# Editing a minibinder against an ABC transporter ATPase

The target is the ATPase component of an ABC-type multidrug transport system from Dictyoglomus thermophilum.

Target sequence: MGGERNLYTRLSAIENLEYFADLYGVPYKNRKEKIKELLEIVGLPSNRLKDKVETYSKGMKQKLQIARGLINDPEIIFLDEPTIGLDPIGAREIRNIIKRLKNMKKPLFLRVITCRK

Starting binder sequence: ESYTQTITVGGVRISPNGFAKKIEVKAHIKKKKKSSEKKKTADGRPYILDAEAERKDDDTLVITVTYLDKNNEELELEITLKRKKQ

All structures and binding outcomes described here come from computation, not from measurement.

## Step 1: R55F

Q: The starting binder is the first reference, meaning the best design so far. What does R55F do in its fourth strand?

A: Predicted binding is weaker, so the edit is dropped. R55 forms a salt bridge with target D80, whereas phenylalanine lies against target I113, T114 and C115. The new packing apparently does not make up for the lost charge pair.

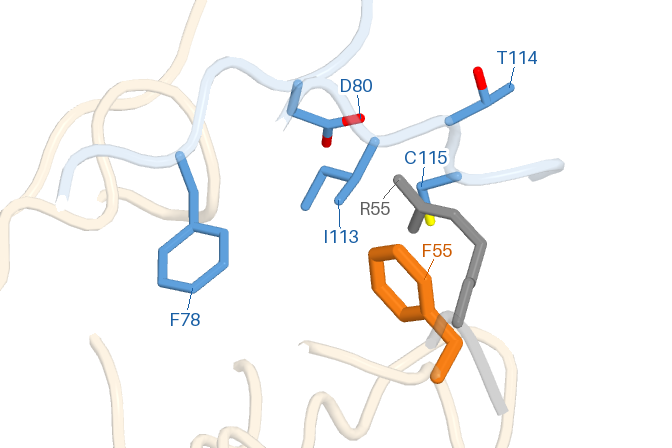
R55F near target D80, I113, T114 and C115, with the old side chain in gray, the new one in orange and target residues in blue. Only one of the repeated predictions is pictured each time, with dashes for its possible hydrogen bonds; the description keeps to bonds found in a majority of the models.

## Step 2: I14N

Q: How does the binder respond to I14N in its second strand?

A: The predicted loss is large, and I14 stays. Isoleucine makes a hydrophobic contact with target I76, while the asparagine variant cannot be placed reliably on the target. A polar amide probably suits this nonpolar spot poorly.

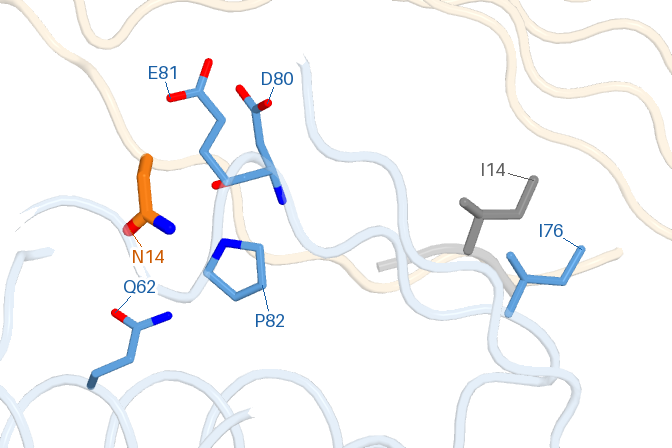
I14N, with the variant laid onto the reference pose, shown with target Q62, I76 and D80.

## Step 3: R45N

Q: What follows from R45N, which puts a short, neutral side chain in a binder loop?

A: The calculation strongly disfavors it, so it is discarded. R45 forms a salt bridge with target E75 and a hydrogen bond to the backbone of target D73; asparagine only grazes E75. Binder R13 picks up both interactions, but that seems to be no substitute.

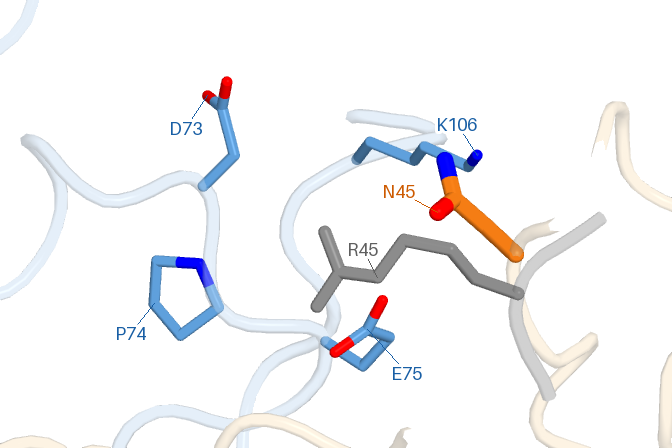
R45N beside target D73, P74, E75 and K106.

## Step 4: R45S

Q: How does a small hydroxyl side chain fare there, with R45S?

A: R45S is predicted to impair binding, and the reference stands. Serine scarcely reaches target E75 and loses the hydrogen bond to target D73. Binder R13 again pairs with E75, while binder F19 and L61 lose contact with target F78. Serine presumably lacks the length and charge this site favors.

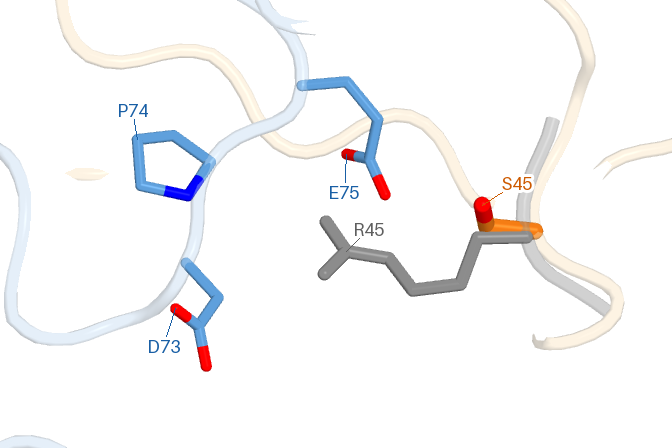
R45S with target D73, P74 and E75.

## Step 5: S2I+A51Y

Q: What happens with S2I+A51Y, which enlarges residues near the binder's N-terminus and in its fourth strand?

A: Together they give a predicted loss, and neither is kept. S2 brushes target E4 and R5, while isoleucine finds no lasting partner. A51 rests on target I76, whereas tyrosine lies against target R111 and I113. The ring may be too bulky for alanine's place, but the effects of the edits cannot be separated.

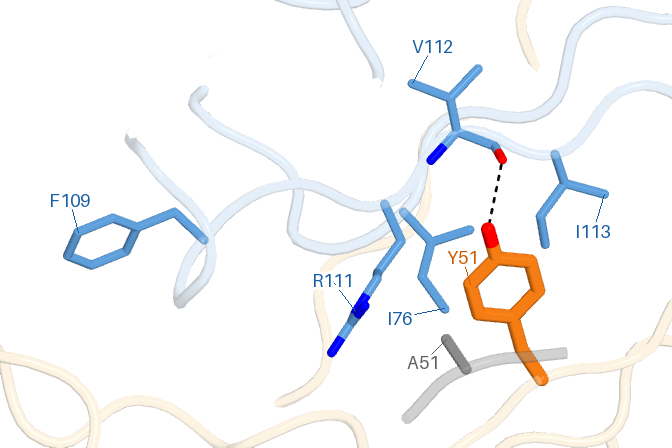
A51Y among target I76, F109, R111 and I113.

## Step 6: R45K

Q: R45K keeps the binder loop's positive charge. What is the result?

A: Predicted binding is weaker, so arginine remains. Lysine holds no stable contact with the target, giving up the links to D73 and E75. Charge alone appears insufficient: arginine's flat guanidinium group reaches farther and can donate hydrogen bonds in several directions.

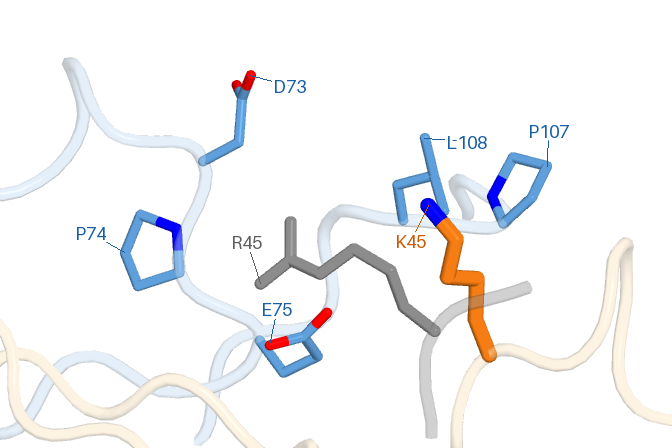
R45K near target D73, P74, E75 and P107.

## Step 7: R45M

Q: What about R45M, which offers length without charge?

A: This edit brings a large predicted loss and is set aside. Methionine only skims target E75 and replaces neither arginine's salt bridge nor its hydrogen bond to target D73. This suggests that arginine's polar tip matters, beyond its long, flexible stem.

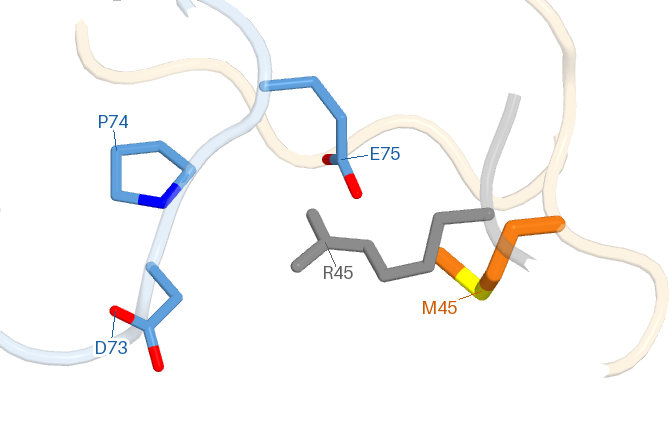
R45M alongside target D73, P74 and E75.

## Step 8: E1L

Q: What does E1L do at the very start of the binder?

A: Predicted binding is about the same, and the reference is retained. E1 has only a glancing contact with target E4, and leucine settles on no target residue. The position seems to contribute little with either side chain.

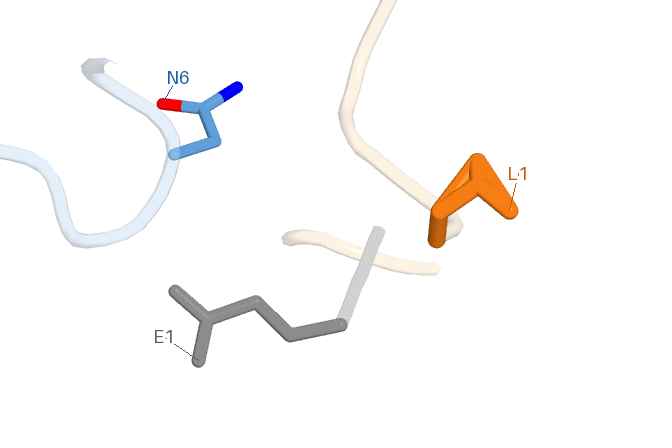
E1L shown with target N6.

## Step 9: S15Q+L49I

Q: How does S15Q+L49I, in the binder's second and fourth strands, affect the design?

A: The pair is predicted to improve binding and becomes the new reference. Glutamine loses serine's hydrogen bond to the backbone of target G69, but still packs against target G69, P74 and I77 and keeps the backbone pairing with target I76 and F78.

I49 lightly meets target F109, where L49 has no regular partner. Binder N17 also gains a backbone hydrogen bond with target D80. Longer strand pairing may explain the gain, though neither edit can be credited alone.

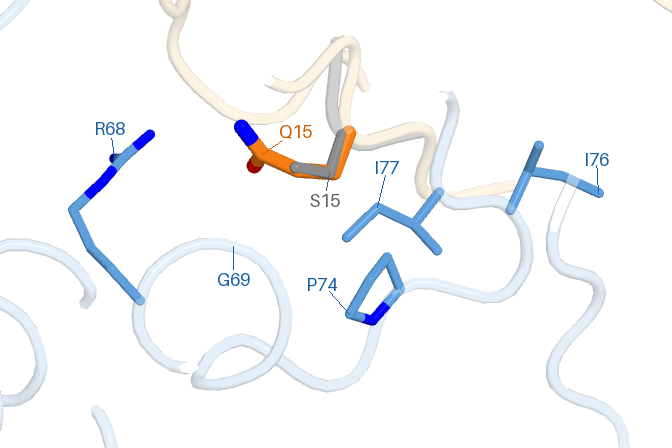
S15Q among target G69, P74, I76 and I77.

## Step 10: R45K

Q: How does R45K behave in the updated reference?

A: It is again disfavored by the calculation and is not adopted. Arginine engages target D73 and E75, while lysine makes no persistent contact. Binder R83 also loses a salt bridge with target D80. The same outcome in both backgrounds supports a specific preference for arginine.

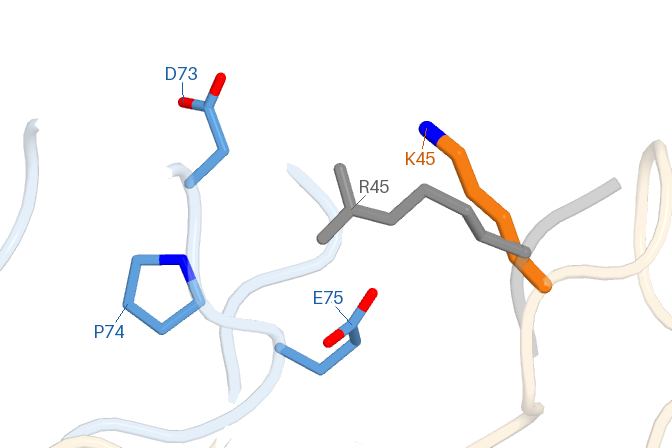
R45K next to target D73, P74 and E75.

## Step 11: T6V

Q: T6V exchanges a hydroxyl for a methyl in the binder's first strand. What follows?

A: The result is a predicted loss, so T6 stays. Threonine sits at the edge of contact with target Y24 and N72, while valine packs against Y24. These contacts do not explain the outcome.

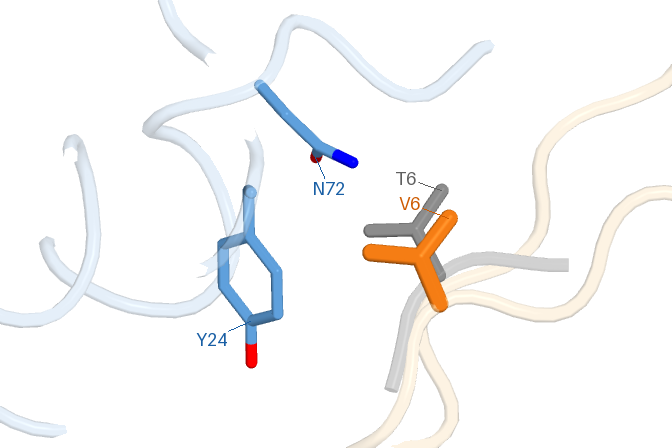
T6V with target Y24 and N72.

## Step 12: R13H+F19I

Q: What comes of R13H+F19I, in the binder's second strand and the loop after it?

A: Predicted binding is much weaker, and both edits are dropped. In the reference, R13 hydrogen-bonds to the backbone of target N72, lies against target P74 and pairs through its backbone with target E75 and I76. F19 merely brushes target D80. The variant has no dependable bound structure. Its richer contacts make R13 the likelier source of the loss, but this step does not isolate it.

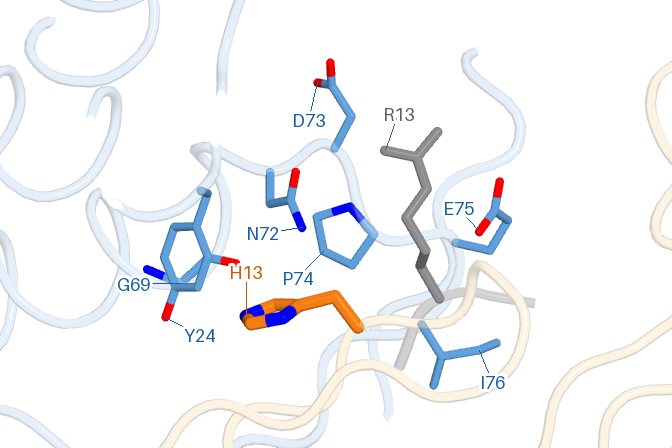
R13H, with the variant laid onto the reference pose, near target N72, P74, E75 and I76.

## Step 13: F19Y

Q: What is the effect of F19Y, which adds a hydroxyl to this binder ring?

A: The calculation disfavors it, and phenylalanine is retained. F19's faint contact with target D80 gives way to tyrosine packing against target I84, and binder A51 gains contact with target I113. Nothing in these contacts clearly accounts for the loss.

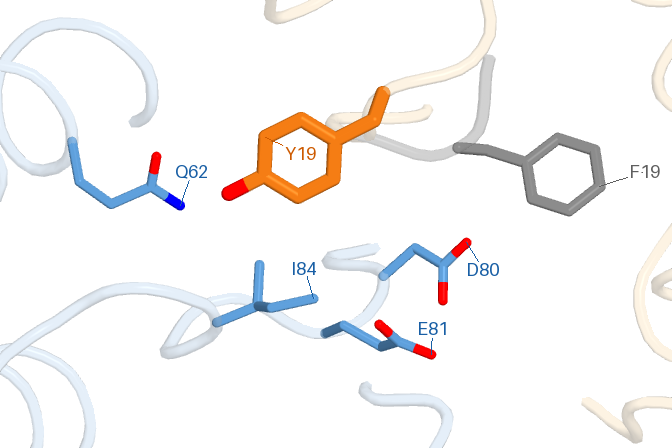
F19Y, with the old binder laid onto the new pose, near target D80, E81 and I84.

## Step 14: N17R

Q: How does N17R fare in the binder's second strand?

A: It is predicted to impair binding, so the reference holds. N17 hydrogen-bonds to target R68 and the backbone of target Q65. Arginine still bonds to Q65 and keeps the backbone pairing with target F78 and D80, but brings its positive charge close to R68. Repulsion is a plausible cause, perhaps compounded by a lost salt bridge between binder R83 and target D80.

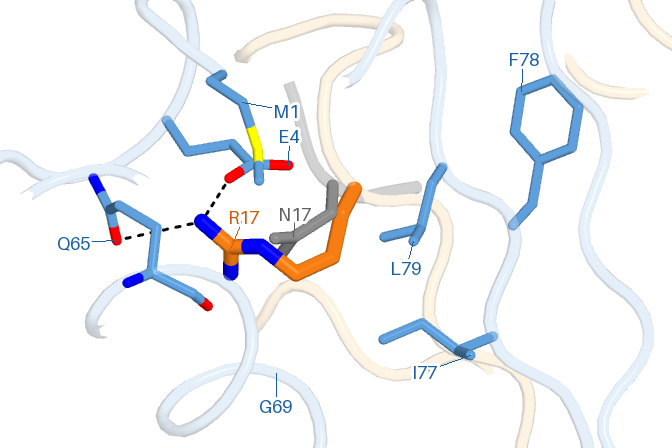
N17R among target Q65, I77, F78 and L79.

## Step 15: P16I

Q: What does P16I do at the neighboring binder position?

A: Predicted binding is stronger, and this design becomes the reference. Proline hardly meets target F78, whereas isoleucine packs against it. Binder S2, T4 and T6 gain contacts with target Q65, R68 and Y24, respectively, although binder N17 and R83 lose some of theirs. Isoleucine probably helps both through hydrophobic contact and because its β-branched shape suits a strand better than proline's ring.

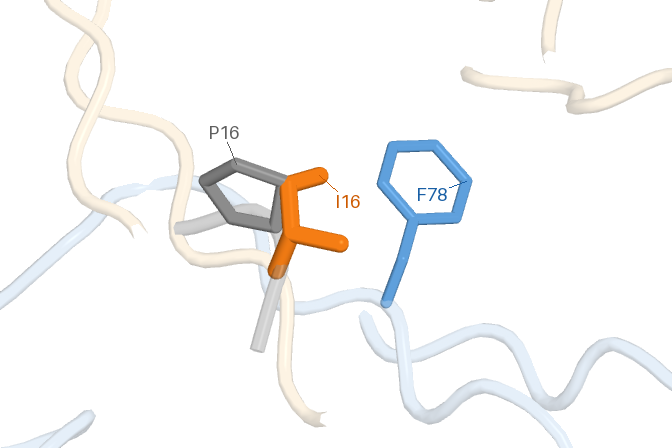
P16I beside target F78.

## Step 16: Q15A

Q: What happens when Q15A trims a binder side chain to a methyl group?

A: There is a predicted gain, and Q15A is carried into the reference. Alanine preserves glutamine's packing against target G69, P74 and I77, and the backbone pairing with target I76 and F78. Binder T4 gains a hydrogen bond to target R68, while binder T6 loses its bond to target Y24 and binder I16 its contact with target F78. Alanine may achieve the same fit without the cost of immobilizing a long polar side chain.

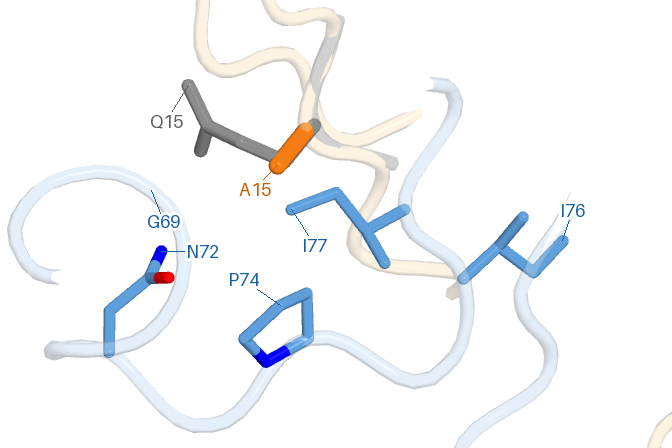
Q15A among target G69, P74, I76 and I77.

## Step 17: D50G

Q: D50G removes a charged side chain from the binder's fourth strand. How does the design respond?

A: Predicted binding is essentially unchanged, and the reference keeps D50. Aspartate forms a salt bridge with target R111, while glycine only grazes target F109. This charge pair appears to add little overall.

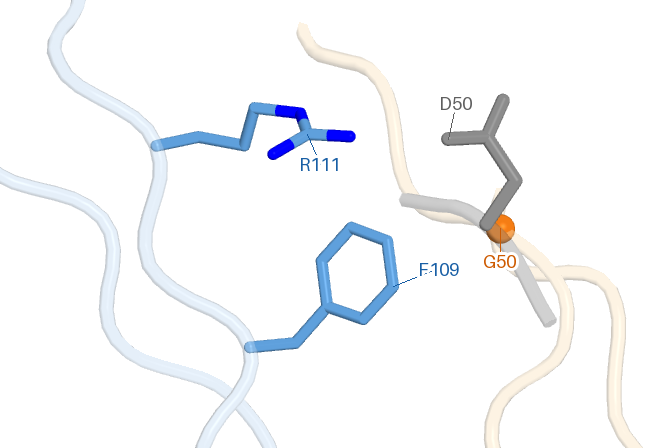
D50G with target F109 and R111.

## Step 18: I23M

Q: What does I23M do in the binder's third strand?

A: The calculation shows no clear preference, so I23 remains. Isoleucine has no consistent target partner, and methionine just reaches target G2. The position seems peripheral to the interface.

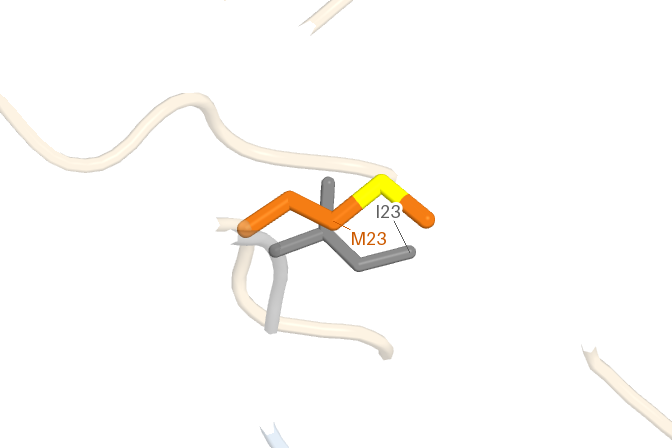
I23M, with no target residue close enough to be drawn.

## The resulting design

The best design is the reference from step 16, which differs from the start by S15A+P16I+L49I. Its predicted binding is much stronger than the starting binder's, and its interface is modelled with confidence.

Final binder sequence: ESYTQTITVGGVRIAINGFAKKIEVKAHIKKKKKSSEKKKTADGRPYIIDAEAERKDDDTLVITVTYLDKNNEELELEITLKRKKQ

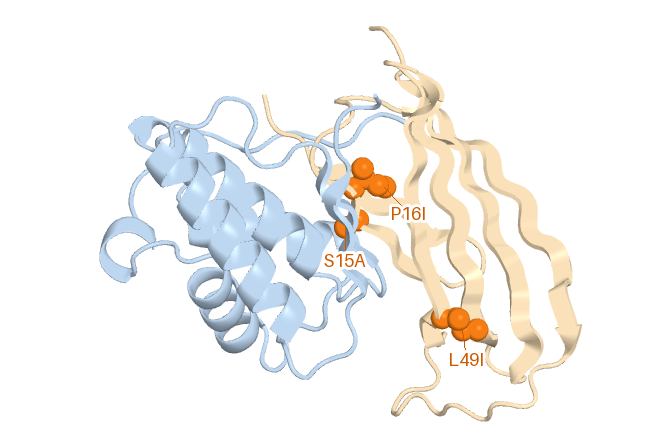
The whole final complex, with the target in pale blue, the binder in pale orange and side chains that differ from the start as orange spheres.

## What this target wants from a binder

The predictions favor a binder strand, residues 13 to 17, paired backbone to backbone with the target between E75 and D80. Along it, they favor hydrophobic isoleucine at 14 against target I76 and F78, small alanine at 15, strand-friendly isoleucine at 16, and neutral, polar asparagine at 17. Binder R13 probably matters too, though it is never edited alone.

Beyond that strand, the predictions favor arginine at binder positions 45 and 55, facing target E75 and D80. Binder I48, A51, A53, L61, I63 and V65 provide nonpolar cover for target I76, F78, F109 and I113 in the model, although their individual contributions are untested.

The calculation disfavors a polar amide at binder position 14, arginine at 17 near target R68, and every tested replacement for binder R45, even lysine. Edits at binder positions 1, 23 and 50 make little difference. New packing alone is a poor guide: R55F, T6V and F19Y each add some, yet each weakens predicted binding.